Interviewer: The target is the ribonuclease P protein component from Gloeobacterales: MLPKCHRLRRHRDFEQVHRRGRRHSTARLHLLILRDDGGASRIGITTSRKVGNAVRRNRWRRLIRESLREVLPKIAPGYKIVVVVRSQPQEAEVPAYLEVRAEVHSLLLTSGVLAEGSTGA

The starting nanobody, numbered sequentially along its chain, is: QLQLVESGGGLVQAGGSMRLSCAASGSISGYLMGWHRQAPGKQRELVAAIVGGFTLYDDSVKGRFTISRDNTKNTVYLQMNSLKVEDTAVYYCARLPVGTSDPTNYWGQGTQVTVSS

Backbone model:
Amino acid sequence: MLPKCHRLRRHRDFEQVHRRGRRHSTARLHLLILRDDGGASRIGITTSRKVGNAVRRNRWRRLIRESLREVLPKIAPGYKIVVVVRSQPQEAEVPAYLEVRAEVHSLLLTSGVLAEGSTGA
Amino acid sequence: QLQLVESGGGLVQAGGSMRLSCAASGSISGYLMGWHRQAPGKQRELVAAIVGGFTLYDDSVKGRFTISRDNTKNTVYLQMNSLKVEDTAVYYCARLPVGTSDPTNYWGQGTQVTVSS
């Protein structure tokens, strides 16, 4: 689990980020980012039934959560962030942890919320 | 279409070192680049990735392999030290889809690395 101060939990906050957030994408993930008025950045994870059954959705959430926890100290304050697992082909396997980690780190870097993300990547 | 050409593979004794290169026919700046490997009878697995200033490694190679890139040559490198027989595989360079709606992976043809005991 992410620390409580970094969890996006309110339904209205998820709705706001989905409606107004900037989107960055990989093949499997969207990262939605909305500027907030301070405090620790709060991060939520969403999956839909189009991602797969409960086992597959829970594995996705676990892999993404572990990836986020690894970089959490480097995430700038003042954001609401939602990681969305995109719909997957019916037969697709959940990727290995390193692949999920690479996509999550790349999204955080290219969106500009990491301290080391200034190089135009 | 982007072409990726790996080089630098070959035969090496266990404990030795080897450097792989991946030359791209176009810009790789800003993209997630990776080295994958496929041992006989196994599925292809990502072992190292680089994007911007971030590098990521599979636990089996962490501390022994280093991914890097040369922006002036559009080339990605994999320095492999303290090689083990288990590292024997065909190594593939890839550009993975990041920041685009196009899910296309670009792969090289691969270079064989054989580690003898």

Designer: Every structure and binding outcome here is predicted rather than measured.

Interviewer: The first step is G52R+F54L, in the binder's CDR2. Gly52 grazes target Leu109, while Phe54 rests on target Leu109 and Leu114. What happens?

Designer: The pair is expected to help greatly, and this becomes the incumbent. The pose shifts, with Arg52 against target Leu109 and Thr110, and Leu54 against target His105. Arginine's long stem may cover helix surface that glycine cannot, though neither swap can be credited alone.

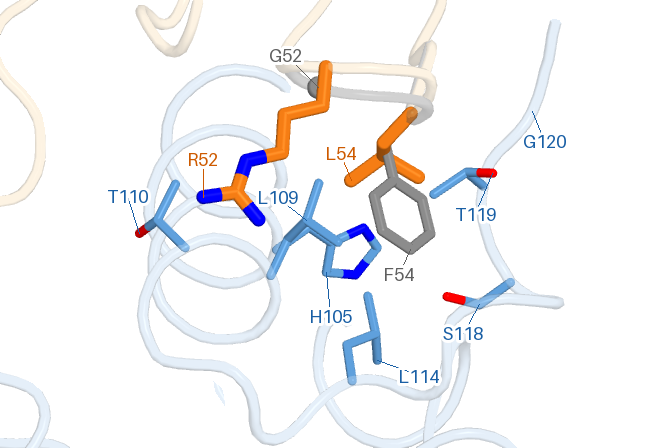
G52R+F54L near target His105, Leu109, Thr110 and Leu114, with old side chains gray, new ones orange and target residues blue. In every panel, a dashed line is a polar contact in that particular model; only those that persist from model to model count as bonds in the text.

Interviewer: What about V51T? The binder's Val51 sits against target Ser106 and Leu109.

Designer: It is expected to hurt badly, and no reliable pose emerges. Threonine is about valine's size, so the likely trouble is a hydroxyl where nonpolar contact is preferred.

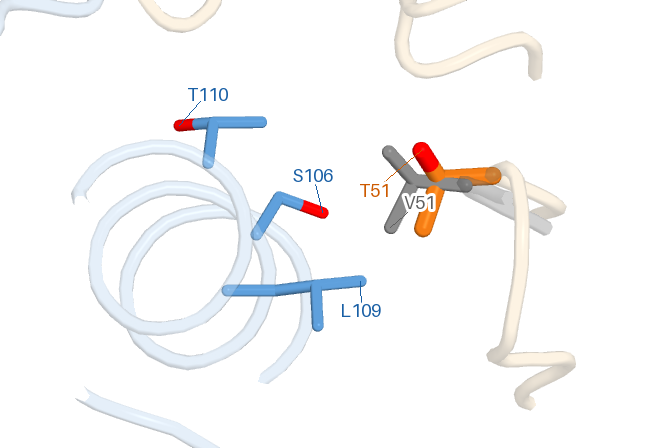
V51T beside target Ser106, Leu109 and Thr110.

Interviewer: And L54I+V98I? Leu54 meets target His105, and Val98 in CDR3 touches target Thr26, Ser106 and Thr110.

Designer: Together they are expected to hurt severely, leaving the binder's placement uncertain. Both positions stay hydrophobic, which suggests that shape matters at one or both.

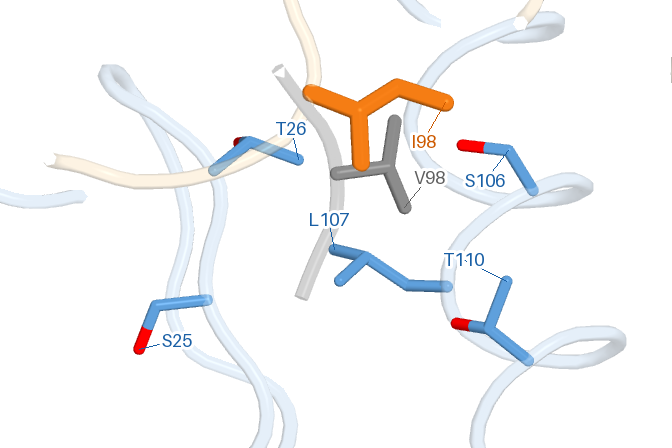
V98I among target Ser25, Thr26, Ser106 and Thr110.

Interviewer: Y57W changes a CDR2 tyrosine that skims target Leu98 and Arg101. How does it fare?

Designer: Expect it to hurt a great deal. The complex cannot be modelled with confidence. Tryptophan may be too bulky, but such faint contacts explain little.

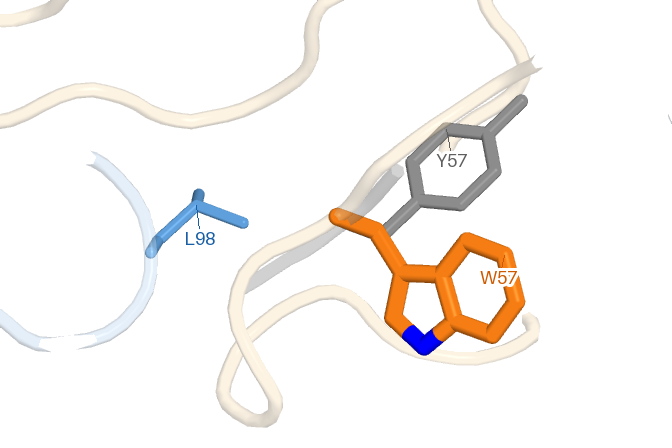
Y57W laid onto the earlier pose, near target Leu98.

Interviewer: Next is L56N. This CDR2 leucine lies across target Arg101, Ala102 and His105.

Designer: That swap is expected to hurt. Asn56 hydrogen-bonds to target Arg101 and His105, but those bonds apparently fail to repay the lost nonpolar packing.

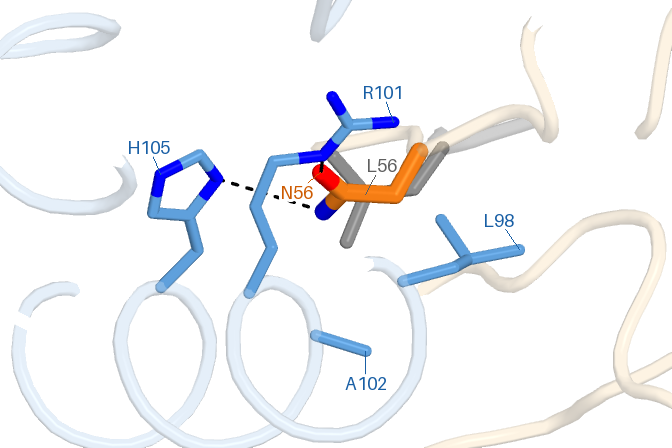
L56N facing target Arg101, Ala102 and His105.

Interviewer: How about L32W+L56D? Leu32 in CDR1 contacts target Ala102 and Ser106, beside the patch Leu56 covers.

Designer: This is expected to hurt heavily, with no convincing pose. Tryptophan might crowd the helix, or aspartate might give up useful packing despite the target's nearby Arg101.

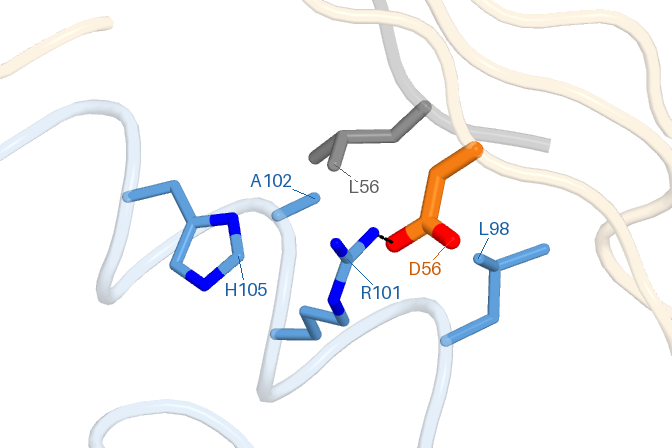
L56D near target Arg101, Ala102 and His105.

Interviewer: G53S+T55K alters CDR2 residues with no consistent target contact. What follows?

Designer: The swaps are expected to help, and both join the incumbent. Neither new residue holds a steady contact, and Val51 loses its packing against target Leu109, so the contacts don't explain the gain.

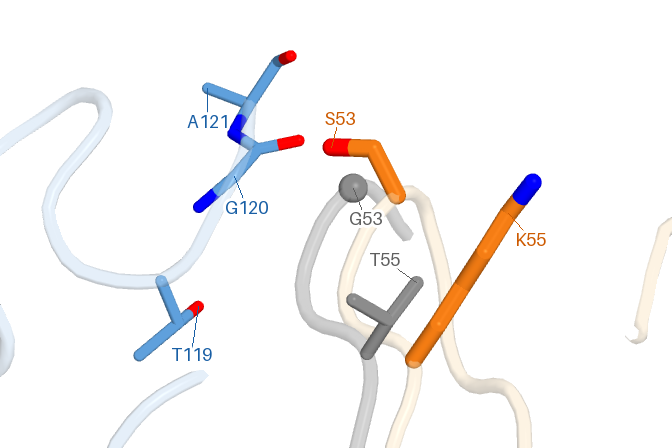
G53S+T55K with target Thr119, Gly120 and Ala121.

Interviewer: Then L54N+N105F? Leu54 now touches target His105 and Leu109, while the binder's Asn105, in CDR3, has no regular partner.

Designer: They are expected to hurt sharply, and the pose becomes unreliable. Losing leucine's hydrophobic cover is a plausible cause, but the phenylalanine could also contribute.

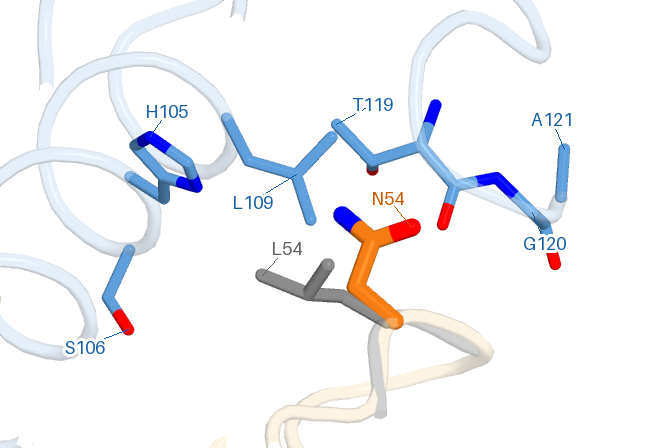
L54N laid onto the earlier pose, near target His105, Ser106 and Leu109.

Interviewer: What does L32Q do? In this incumbent, Leu32 leans on target Ala102.

Designer: It is expected to make little difference, so leucine stays. Gln32 keeps that contact and hydrogen-bonds to target Ser106, perhaps just offsetting the cost of burying a polar group.

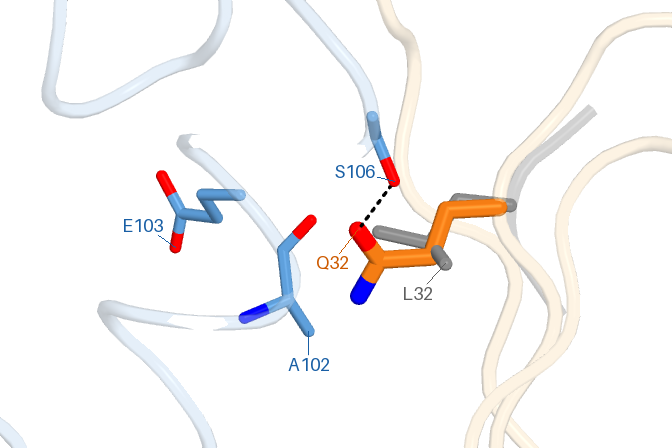
L32Q beside target Ala102, Glu103 and Ser106.

Interviewer: And G99Y? Gly99 in CDR3 makes a backbone-to-backbone hydrogen bond with Ser25, on a target strand.

Designer: Tyrosine is expected to hurt. The bond survives, Tyr99 reaches target Thr110, and binder Pro97 settles against target Ala27. Added contacts don't account for a loss, but the loop may need glycine's backbone freedom.

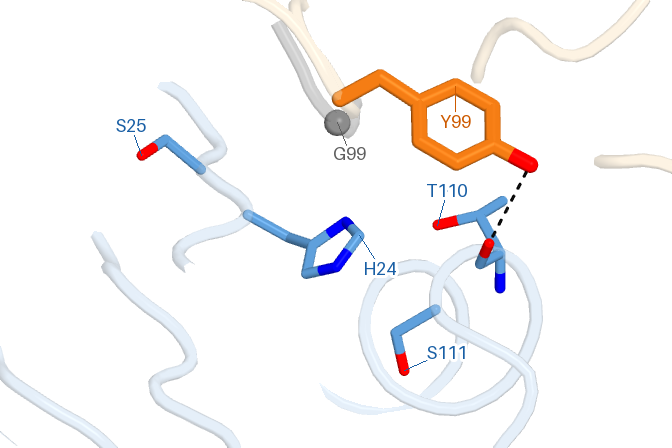
G99Y near target His24, Ser25 and Thr110.

Interviewer: Take R52Y+L56F. Arg52 currently lies on target Leu109, and Leu56 on target Arg101 and Ala102.

Designer: The combination is expected to hurt. On the target, Tyr52 adds Thr110, and Phe56 adds Leu98 and His105. Meanwhile, Gly99 loses its bond to target Ser25, and binder Thr100 forms a backbone bond with target Ala27. The rings may nudge CDR3 into a poorer alignment.

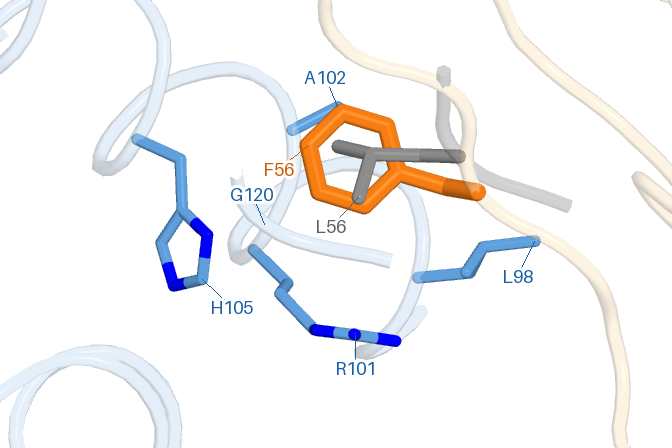
L56F against target Leu98, Arg101, Ala102 and His105.

Interviewer: What of A49T+R52K? Ala49 in CDR2 only brushes target Ala102, and Arg52 has its contact with target Leu109.

Designer: That step is expected to hurt considerably. Thr49 presses on target Ala102 while Leu32 loses it, and Lys52 touches target Leu109 and Glu116. Threonine may displace Leu32, though lysine's effect cannot be separated out.

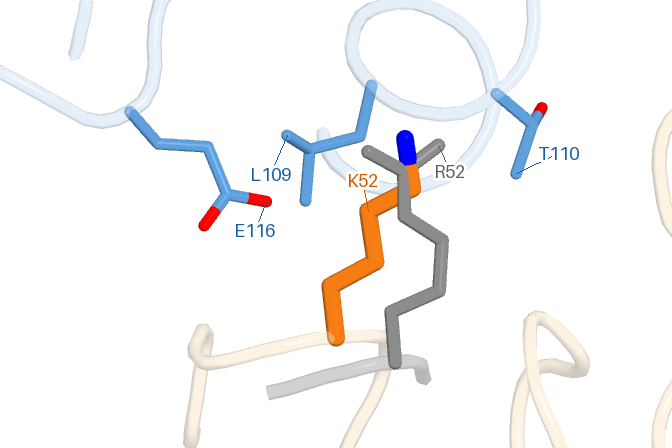
R52K with target Leu109, Thr110 and Glu116.

Interviewer: In CDR3, how does T100I+N105Y do? Thr100 lightly touches target Ser25, and Asn105 has no lasting contact.

Designer: It is expected to hurt a lot. Ile100 sits against target Ser25, Tyr105 hydrogen-bonds to target Glu99, and Pro97 gains target Ala27. Those contacts leave the loss unexplained.

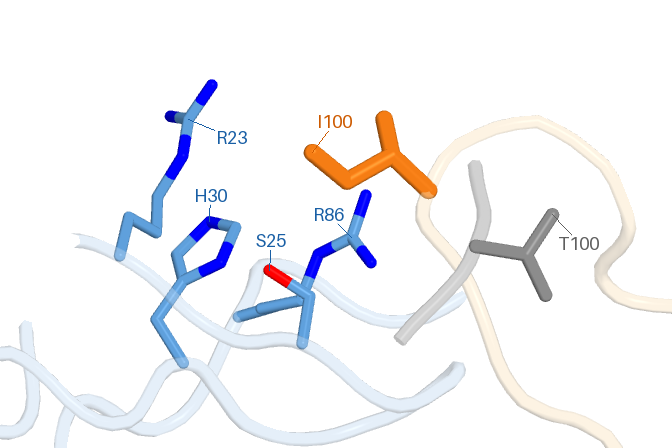
T100I near target Arg23, Ser25 and Arg86, with the old binder laid onto the new pose.

Interviewer: And R52D alone, replacing the arginine on target Leu109?

Designer: Aspartate is expected to hurt greatly, although it still touches that leucine. It offers less nonpolar surface, and its negative charge may sit poorly with the target's Glu116.

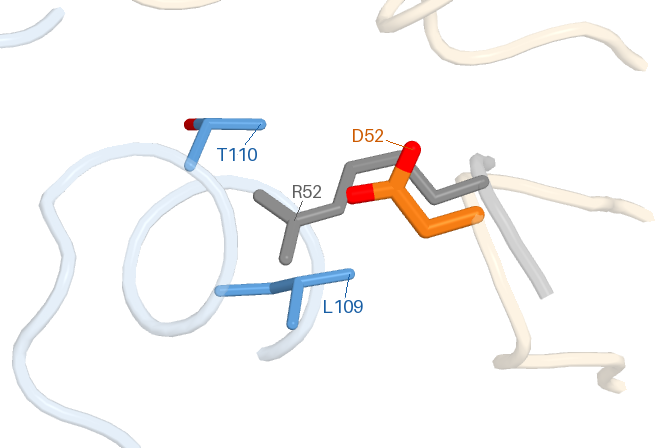
R52D beside target Leu109 and Thr110.

Interviewer: Y57L returns to the tyrosine that skims target Leu98 and Arg101. What is the outlook?

Designer: It is expected neither to help nor to hurt appreciably, and tyrosine stays. Leu57 makes the same glancing contacts. The position seems to tolerate a smaller hydrophobic residue, though not tryptophan's bulk.

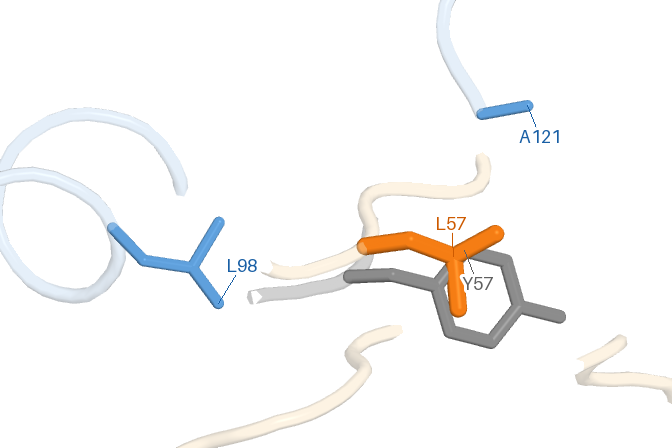
Y57L near target Leu98 and Ala121.

Interviewer: What about P97G? Pro97 in CDR3 just grazes target Ser25, Thr26 and Ala27.

Designer: This swap is expected to help, and it is carried forward. Gly97 remains at the fringe, but binder Thr100 now meets target His24, and binder Pro103 meets target Thr26. Removing proline's constraint probably lets the loop settle closer.

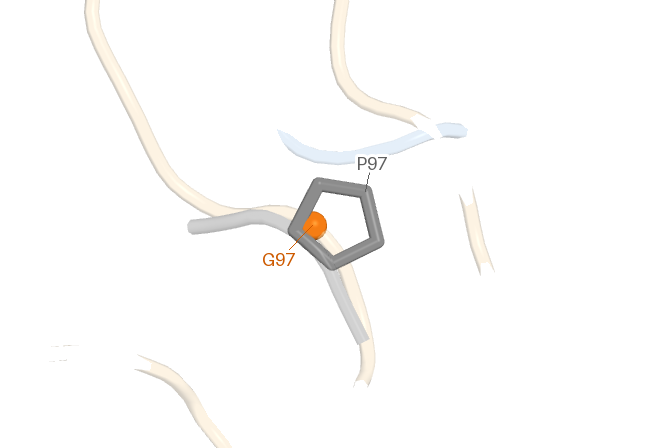
P97G, with no target residue close enough to be drawn.

Interviewer: Which design ranks highest overall?

Designer: The one carrying G52R+G53S+F54L+T55K+P97G, which has a confidently modelled interface and is predicted to bind far better than the start: QLQLVESGGGLVQAGGSMRLSCAASGSISGYLMGWHRQAPGKQRELVAAIVRSLKLYDDSVKGRFTISRDNTKNTVYLQMNSLKVEDTAVYYCARLGVGTSDPTNYWGQGTQVTVSS

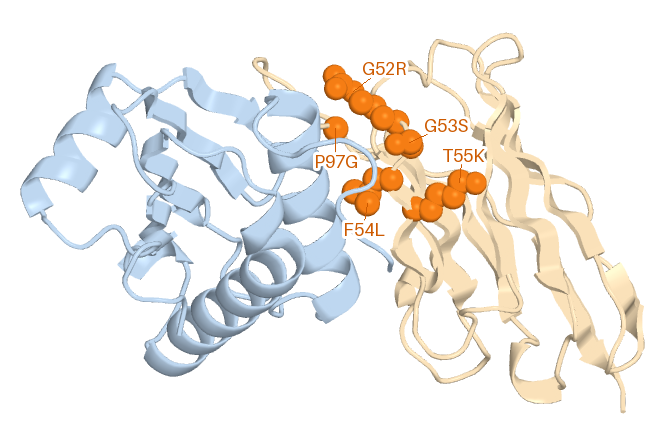
The whole final complex, with the target pale blue, the binder pale orange and side chains that differ from the start as orange spheres.

Interviewer: So what does this target want from a binder?

Designer: The predictions favor medium-sized aliphatic side chains along the target's helix from Leu98 to Thr110. The binder's framework Leu46 covers target Leu98 and Glu99, and binder Leu32, Val51, Leu54, Leu56 and Val98 continue along that face. They also favor arginine at binder position 52, and Ser53 paired with Lys55. In the final model, Ser53 hydrogen-bonds to target Glu116.

In CDR3, they favor glycine at 97 and 99, with Gly99 bonded to the backbone of target Ser25, and Thr100 and Pro103 resting along target His24 to Thr26.

They disfavor small polar replacements at binder positions 51 and 56, aspartate at 52, tryptophan at 57 and tyrosine at 99, while tolerating glutamine at 32 and leucine at 57. Several variants gain contacts yet rank lower, so fit appears to matter more than touching more of the target.